Mutating a nanobody against a CheW-like protein

Our target is a CheW-like domain-containing protein from Anaerolineae.

Here is its sequence: MPTSGKCPSPRRTTAVADAAGTIPHLLFRLGDQHYALAIEQVIEVAAMVELVETPDIDDVFLGVANRHGAPLPVLDLRPVFRHPVPAVDTTTLFIVAHAAQQSAGLVVDEVLRIAHFDSSSLSQHVVRDRFVRSVVTHGDQMVQLLALSSLLAHYLPQAVSVHVEGEQTQ

And here is the starting nanobody, numbered sequentially along its chain: QVQLVESGGGLVQAGGSLRLSCAASRSSFRFFFMGWYRQAPGKQRELVADILFGGTPYYADSVKGRFTIARDNAKNTAYLQMNSLKPEDTAVYYCNAINAKNLRQTLWGQGTQVTVSS

The two are predicted to dock like this:
Amino acid sequence: MPTSGKCPSPRRTTAVADAAGTIPHLLFRLGDQHYALAIEQVIEVAAMVELVETPDIDDVFLGVANRHGAPLPVLDLRPVFRHPVPAVDTTTLFIVAHAAQQSAGLVVDEVLRIAHFDSSSLSQHVVRDRFVRSVVTHGDQMVQLLALSSLLAHYLPQAVSVHVEGEQTQ
Amino acid sequence: QVQLVESGGGLVQAGGSLRLSCAASRSSFRFFFMGWYRQAPGKQRELVADILFGGTPYYADSVKGRFTIARDNAKNTAYLQMNSLKPEDTAVYYCNAINAKNLRQTLWGQGTQVTVSS
């Protein structure tokens, strides 16, 4: 008797989005639009800190923060999604997030709240934007769920193997 | 260890008011998302209101204009002012706190009963 070895369909989402029950998300605003990250991808919310600017900064990559003695690249999400870019000040918040062994600080206009989405609503996808994996409704608002792994892979430098044969450095 | 203790529940006639309080044993709430949830018999727990540290309050549609969330960081206390109460507001109300510096740290109170009679 053949046993079916069928895995879930060839969907391109993270397995975490299919967890049973409701999944908490951190909601934030860019311009007049609402976005979200799953809480499991969020390390903390912090006030903006002074950055060390590197030669490769641009309108998205703002520089590097010192987080507990470790470097943290900081990305501005406003230009990624073509929103206005107000000046950063001491009231500006950034979200420390991680996916696929990469981490970054994400500058946003406002951190809103934590909301829970049903896992079934998280299986829907928005194909037209490579940095948005799905769109859900929360109250009267449309909320765009970030494709964080894709965003970080696009905007962060790739790790480079250095020095010791057969080892990867952090 | 941090505990959240709700108080201020009770029986009230429709159209009345109650003020719920949530006190914590820690010395600072400023880095916590604070919220109030409720659960009526046979229903799922639902968000009523929340507030990020110093930010814009959020309210469920069913309570907008009637309920007000506030926080007093000096007293380590969050409040829910509930006005124009309806029988549909009858539930156990729970205080919730989430640490912005460790978003996996979630604290719940034991709940306080609110009963609105017609």

Every structure and every change in binding that follows comes from computation, with nothing measured.

We begin with L103Q, in the binder's CDR3. With this mutation, affinity for the target is predicted to decrease. It trades a hydrophobic side chain for a polar amide, but neither version can be placed reliably on the target, so we have no contacts to explain the result. The starting design remains our reference, the best design so far.

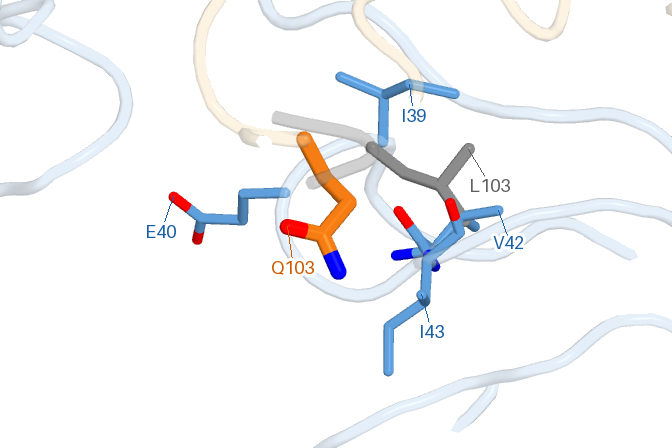
L103Q with target Ile39, Glu40, Val42 and Ile43, the old binder laid onto the new pose; in close-ups the old side chain is gray, the new one orange and target residues blue. Only one of the repeated predictions is pictured each time, with dashes for its possible hydrogen bonds; the description keeps to bonds found in a majority of the models.

For T106G, also in CDR3, the predicted binding outlook is positive. The nanobody now settles into a defined position, where Gly106 grazes the target's Thr13 and Thr14. So light a contact hardly explains the gain; perhaps removing the branched threonine makes room or frees the backbone. This mutant becomes the reference.

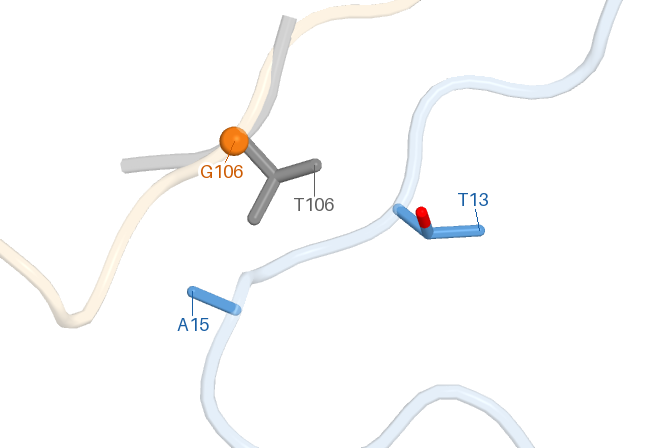
T106G with target Thr13 and Ala15, the old binder laid onto the new pose.

F33I, in CDR1, leaves the nanobody a much weaker binder in the prediction. Phe33 rests against the target's Leu26 and Ile114, and with isoleucine the placement becomes uncertain. Both residues are hydrophobic, so this patch probably needs the reach and flat face of the ring.

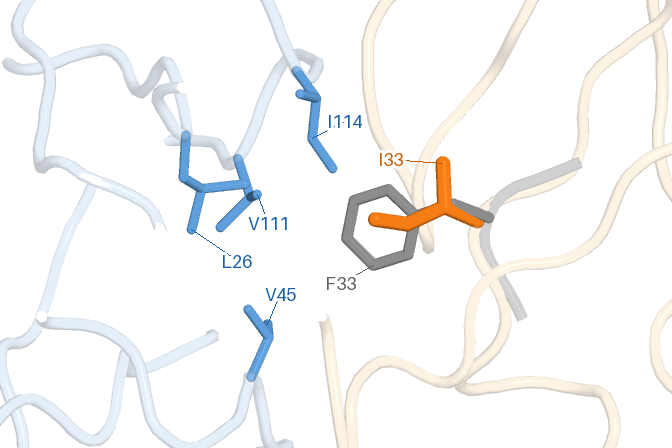
F33I with target Leu26, Val45, Val111 and Ile114.

With I98R installed in CDR3, the binder is expected to prove far inferior. Ile98 lies against that same target Ile114, whereas the arginine mutant has no clear binding mode. A long, charged side chain is presumably hard to accommodate on a greasy surface.

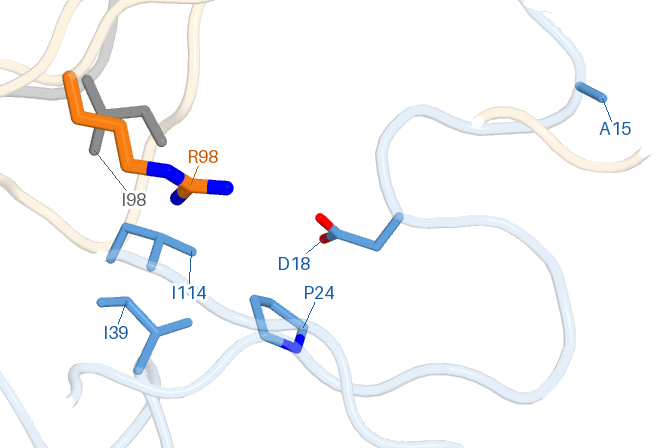
I98R with target Ala15, Asp18, Pro24, Ile39 and Ile114.

If we combine S28N and F33V in CDR1 with Q105E in CDR3, predicted affinity falls steeply, and the mutant cannot be placed reliably. In the reference, Ser28 has no lasting contact and Gln105 only brushes the target's Thr14. Losing the Phe33 ring is the natural suspect, given F33I, although this mutant cannot separate the three.

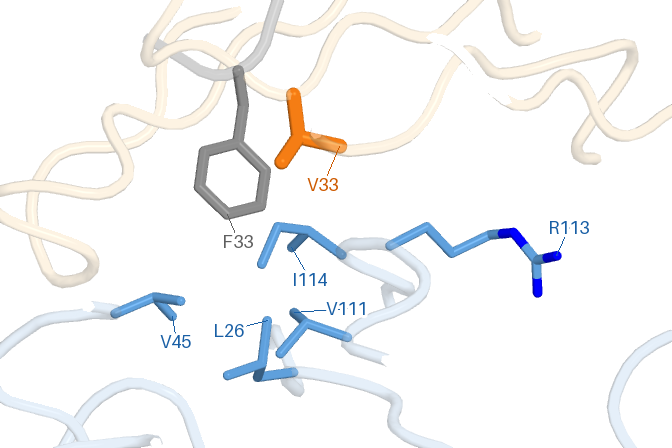
F33V with target Leu26, Val45, Val111, Arg113 and Ile114.

For F33N together with the CDR3 mutations R104P and L107K, the computed outlook is strongly negative. The ring goes again, and so does Arg104, which lies against the target's Glu40 and hydrogen bonds to its backbone. Proline cannot donate such a bond. Leu107 skims the target's Arg12, where a lysine might be repelled. Any of these could explain why no defined complex remains.

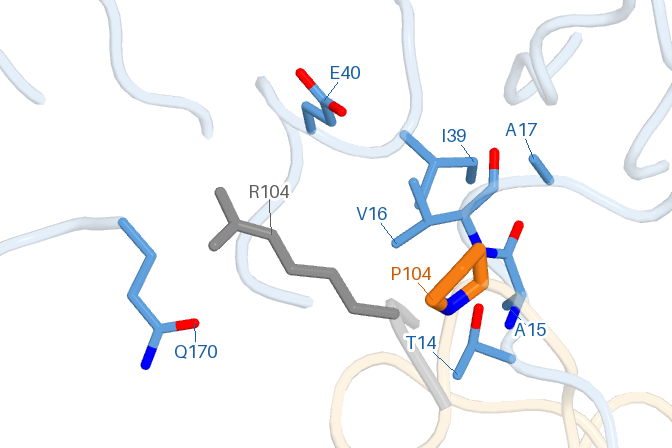
R104P laid onto the reference pose, with target Thr14 to Ala17, Ile39, Glu40 and Gln170.

G55K in CDR2, with L103V and G106S in CDR3, leaves us a far weaker predicted binder with no settled position. Leu103 nestles against the target's Ile39 and Val42, and valine may be too short to do so. Gly55 grazes target Glu110, as Gly106 does Thr13 and Thr14, and side chains there could crowd the loops. We cannot apportion the blame.

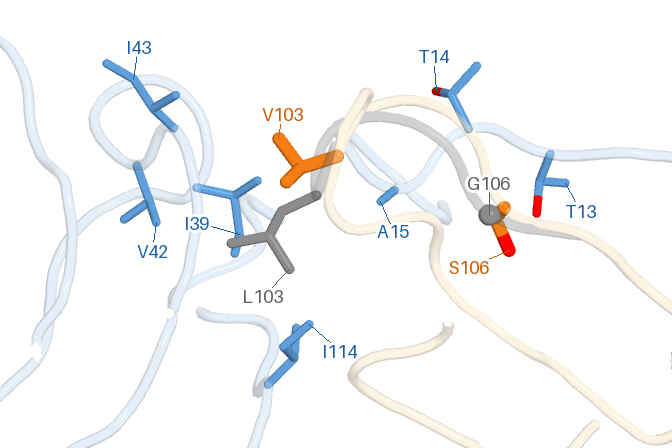
L103V and G106S laid onto the reference pose, with target residues including Thr13, Thr14, Ile39 and Val42.

With G106E installed alone, the binder is predicted to prove inferior. Glycine's light contact with target Thr13 and Thr14 gives way to an uncertain placement. Threonine and glutamate have now both fared worse than glycine, which suggests a need for minimal bulk or a flexible backbone.

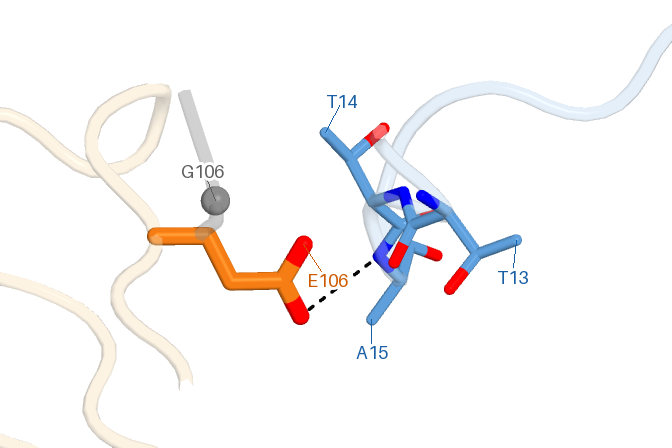
G106E with target Thr13, Thr14 and Ala15.

If we make K101S in CDR3, computed affinity drops sharply. Lys101 forms a salt bridge with the target's Glu44, which a short, neutral serine cannot replace, and the mutant finds no clear position. In this reference, the charge pair appears to help hold the loop on the target.

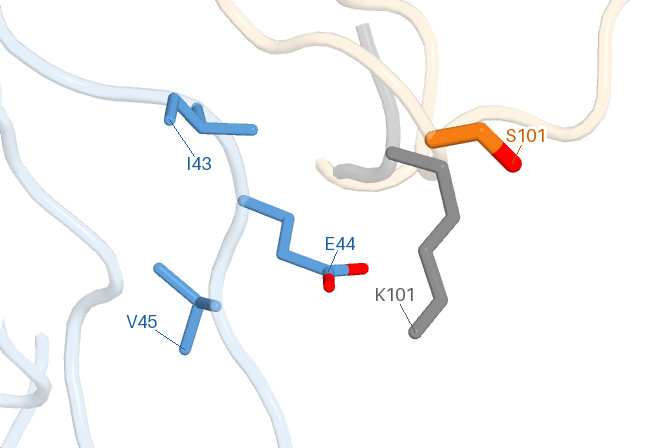
K101S with target Ile43, Glu44 and Val45.

For Q105V, the predicted outlook is about neutral. Gln105 only brushes the target's Thr14, and valine makes no consistent contact, so there seems little to lose or gain. Our reference still carries T106G alone.

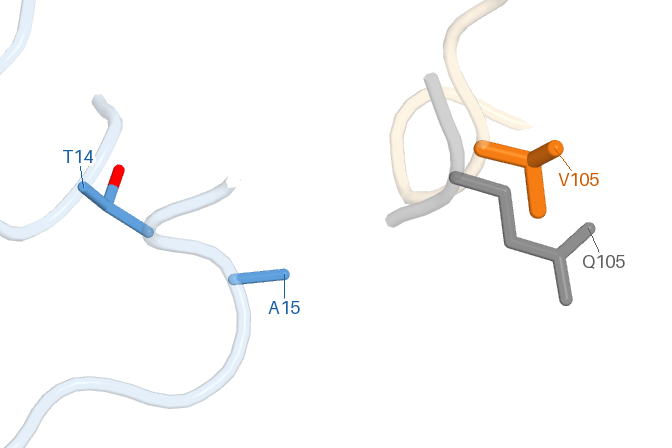
Q105V with target Thr14 and Ala15.

D50T and L52M in CDR2, with N102K in CDR3, leave the modelled binder much weaker and its placement unresolved. In the reference, Asp50 forms a salt bridge with target Arg113, Leu52 sits against target Val111 and Leu112, and Asn102 just reaches target Ile43. Losing the salt bridge is a plausible cause, but it is not isolated here.

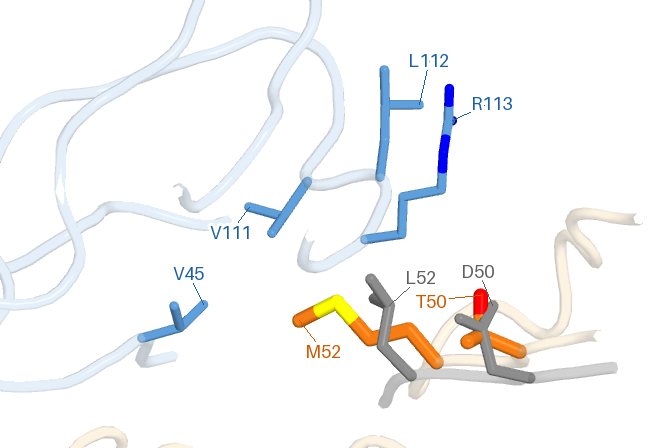
L52M and D50T with target Val45, Val111, Leu112 and Arg113.

With L52S, K101S and Q105E installed, the binder is predicted to prove far superior. Locally, we see only losses. Ser52 merely grazes the target's Val111 and Leu112, Ser101 gives up the salt bridge for a light touch on target Ile43 and Glu44, and Glu105 has no lasting contact. But the nanobody shifts, and its Phe33 gains packing against target Val111, its Tyr58 against His138, and its Leu103 against Leu26.

Recall that K101S alone is very damaging, so a mutation's effect depends on its company. A smaller residue at 52 may permit a new seating that no longer needs the lysine, though no single mutation can claim the credit. All three join T106G in the reference.

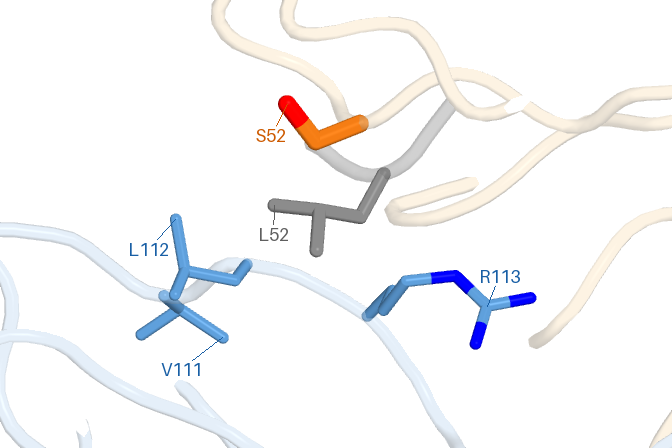
L52S with target Val111, Leu112 and Arg113.

If we now add R30I in CDR1, along with D50L and L103V, expected affinity decreases greatly, and the binding mode becomes unclear. Arg30 has no stable contact to lose. Asp50, however, both packs and pairs its charge with target Arg113, and Leu103 spans target Leu26, Ile39 and Val42. Removing the charge, shortening the leucine, or both could be responsible.

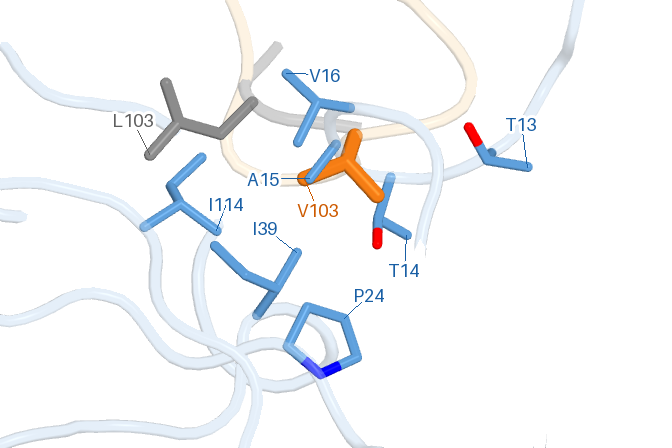
L103V laid onto the reference pose, with target Thr13 to Val16, Pro24, Ile39 and Ile114.

For Y58V, in CDR2, the modelled outlook is strongly negative. Tyr58 lies against the target's Arg113 and His138, while valine keeps only Arg113. The nanobody also moves, and its Phe33 loses target Val111. The aromatic ring seems both to reach the histidine and to steady the wider interface, so we keep it.

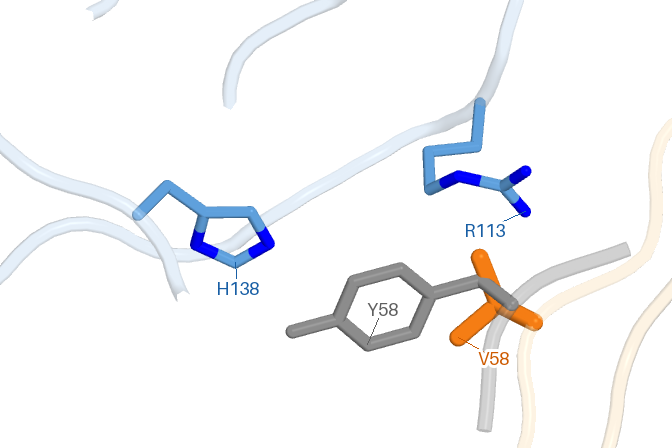
Y58V with target Arg113 and His138.

A100L, in CDR3, leaves the nanobody a much stronger predicted binder. Ala100 makes a backbone-to-backbone hydrogen bond with the target's Val45. Leucine keeps that bond and adds hydrophobic packing against the same valine. As the binder shifts, its Leu103 gains target Ile114, while its Arg104 loses the hydrogen bond to the backbone of target Glu40. The added packing apparently outweighs that loss, and this mutant becomes the reference.

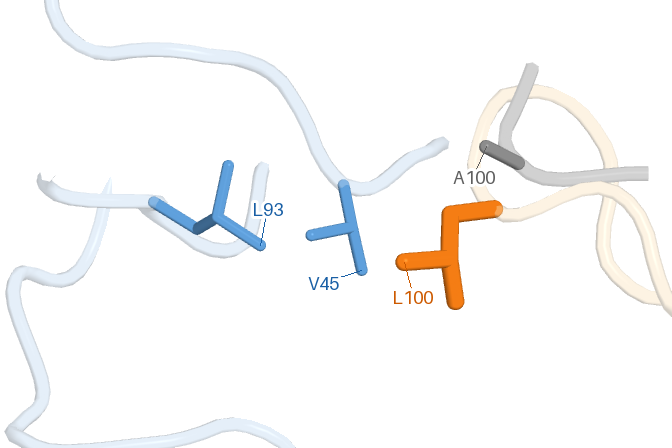
A100L with target Val45 and Leu93.

That makes it our best design overall. It carries L52S, A100L, K101S, Q105E and T106G, has a confidently modelled interface, and is predicted to bind far better than the start.

Here is its sequence: QVQLVESGGGLVQAGGSLRLSCAASRSSFRFFFMGWYRQAPGKQRELVADISFGGTPYYADSVKGRFTIARDNAKNTAYLQMNSLKPEDTAVYYCNAINLSNLREGLWGQGTQVTVSS

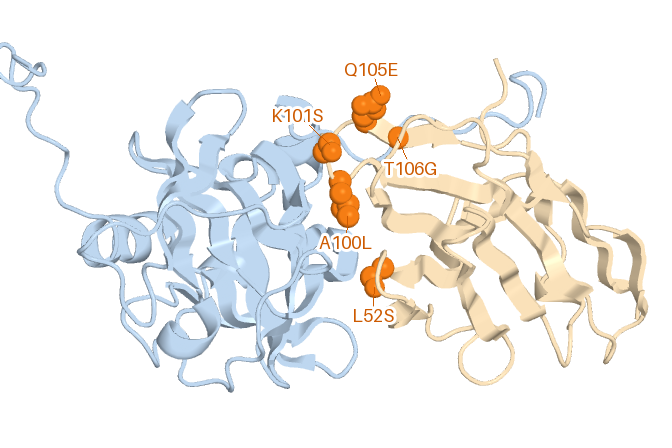
The whole final complex, with the target pale blue, the binder pale orange and the side chains that differ from the start as orange spheres.

So what does this target want? The predictions favor a hydrophobic center, with an aromatic ring at binder position 33 covering target Leu26 and the strand from Val111 to Ile114. Around it they favor sizeable aliphatic side chains: Ile98 on target Ile114, Leu100 on target Val45 with its backbone hydrogen bond, and Leu103 across target Leu26, Ile39, Val42 and Ile114. An aromatic Tyr58 is preferred against target Arg113 and His138. The binder's Phe31 also rests on Ala47 and Leu93, though no mutant tests it.

Polar contacts complete the final model. The binder's Asp50 pairs with Arg113 and its framework Lys64 with Asp140, while its small, polar Ser52 and Thr56 hydrogen bond to Glu110 and lie against Leu112. None of these is tested alone.

The predictions favor glycine at binder position 106 and tolerate variety at 105. They argue against removing the rings at 33 and 58, putting a positive charge at 98, or making 103 polar, and less directly against shortening Leu103 or neutralizing Asp50. And they favor serine at 101 only in company, where the nanobody reseats and gains packing elsewhere.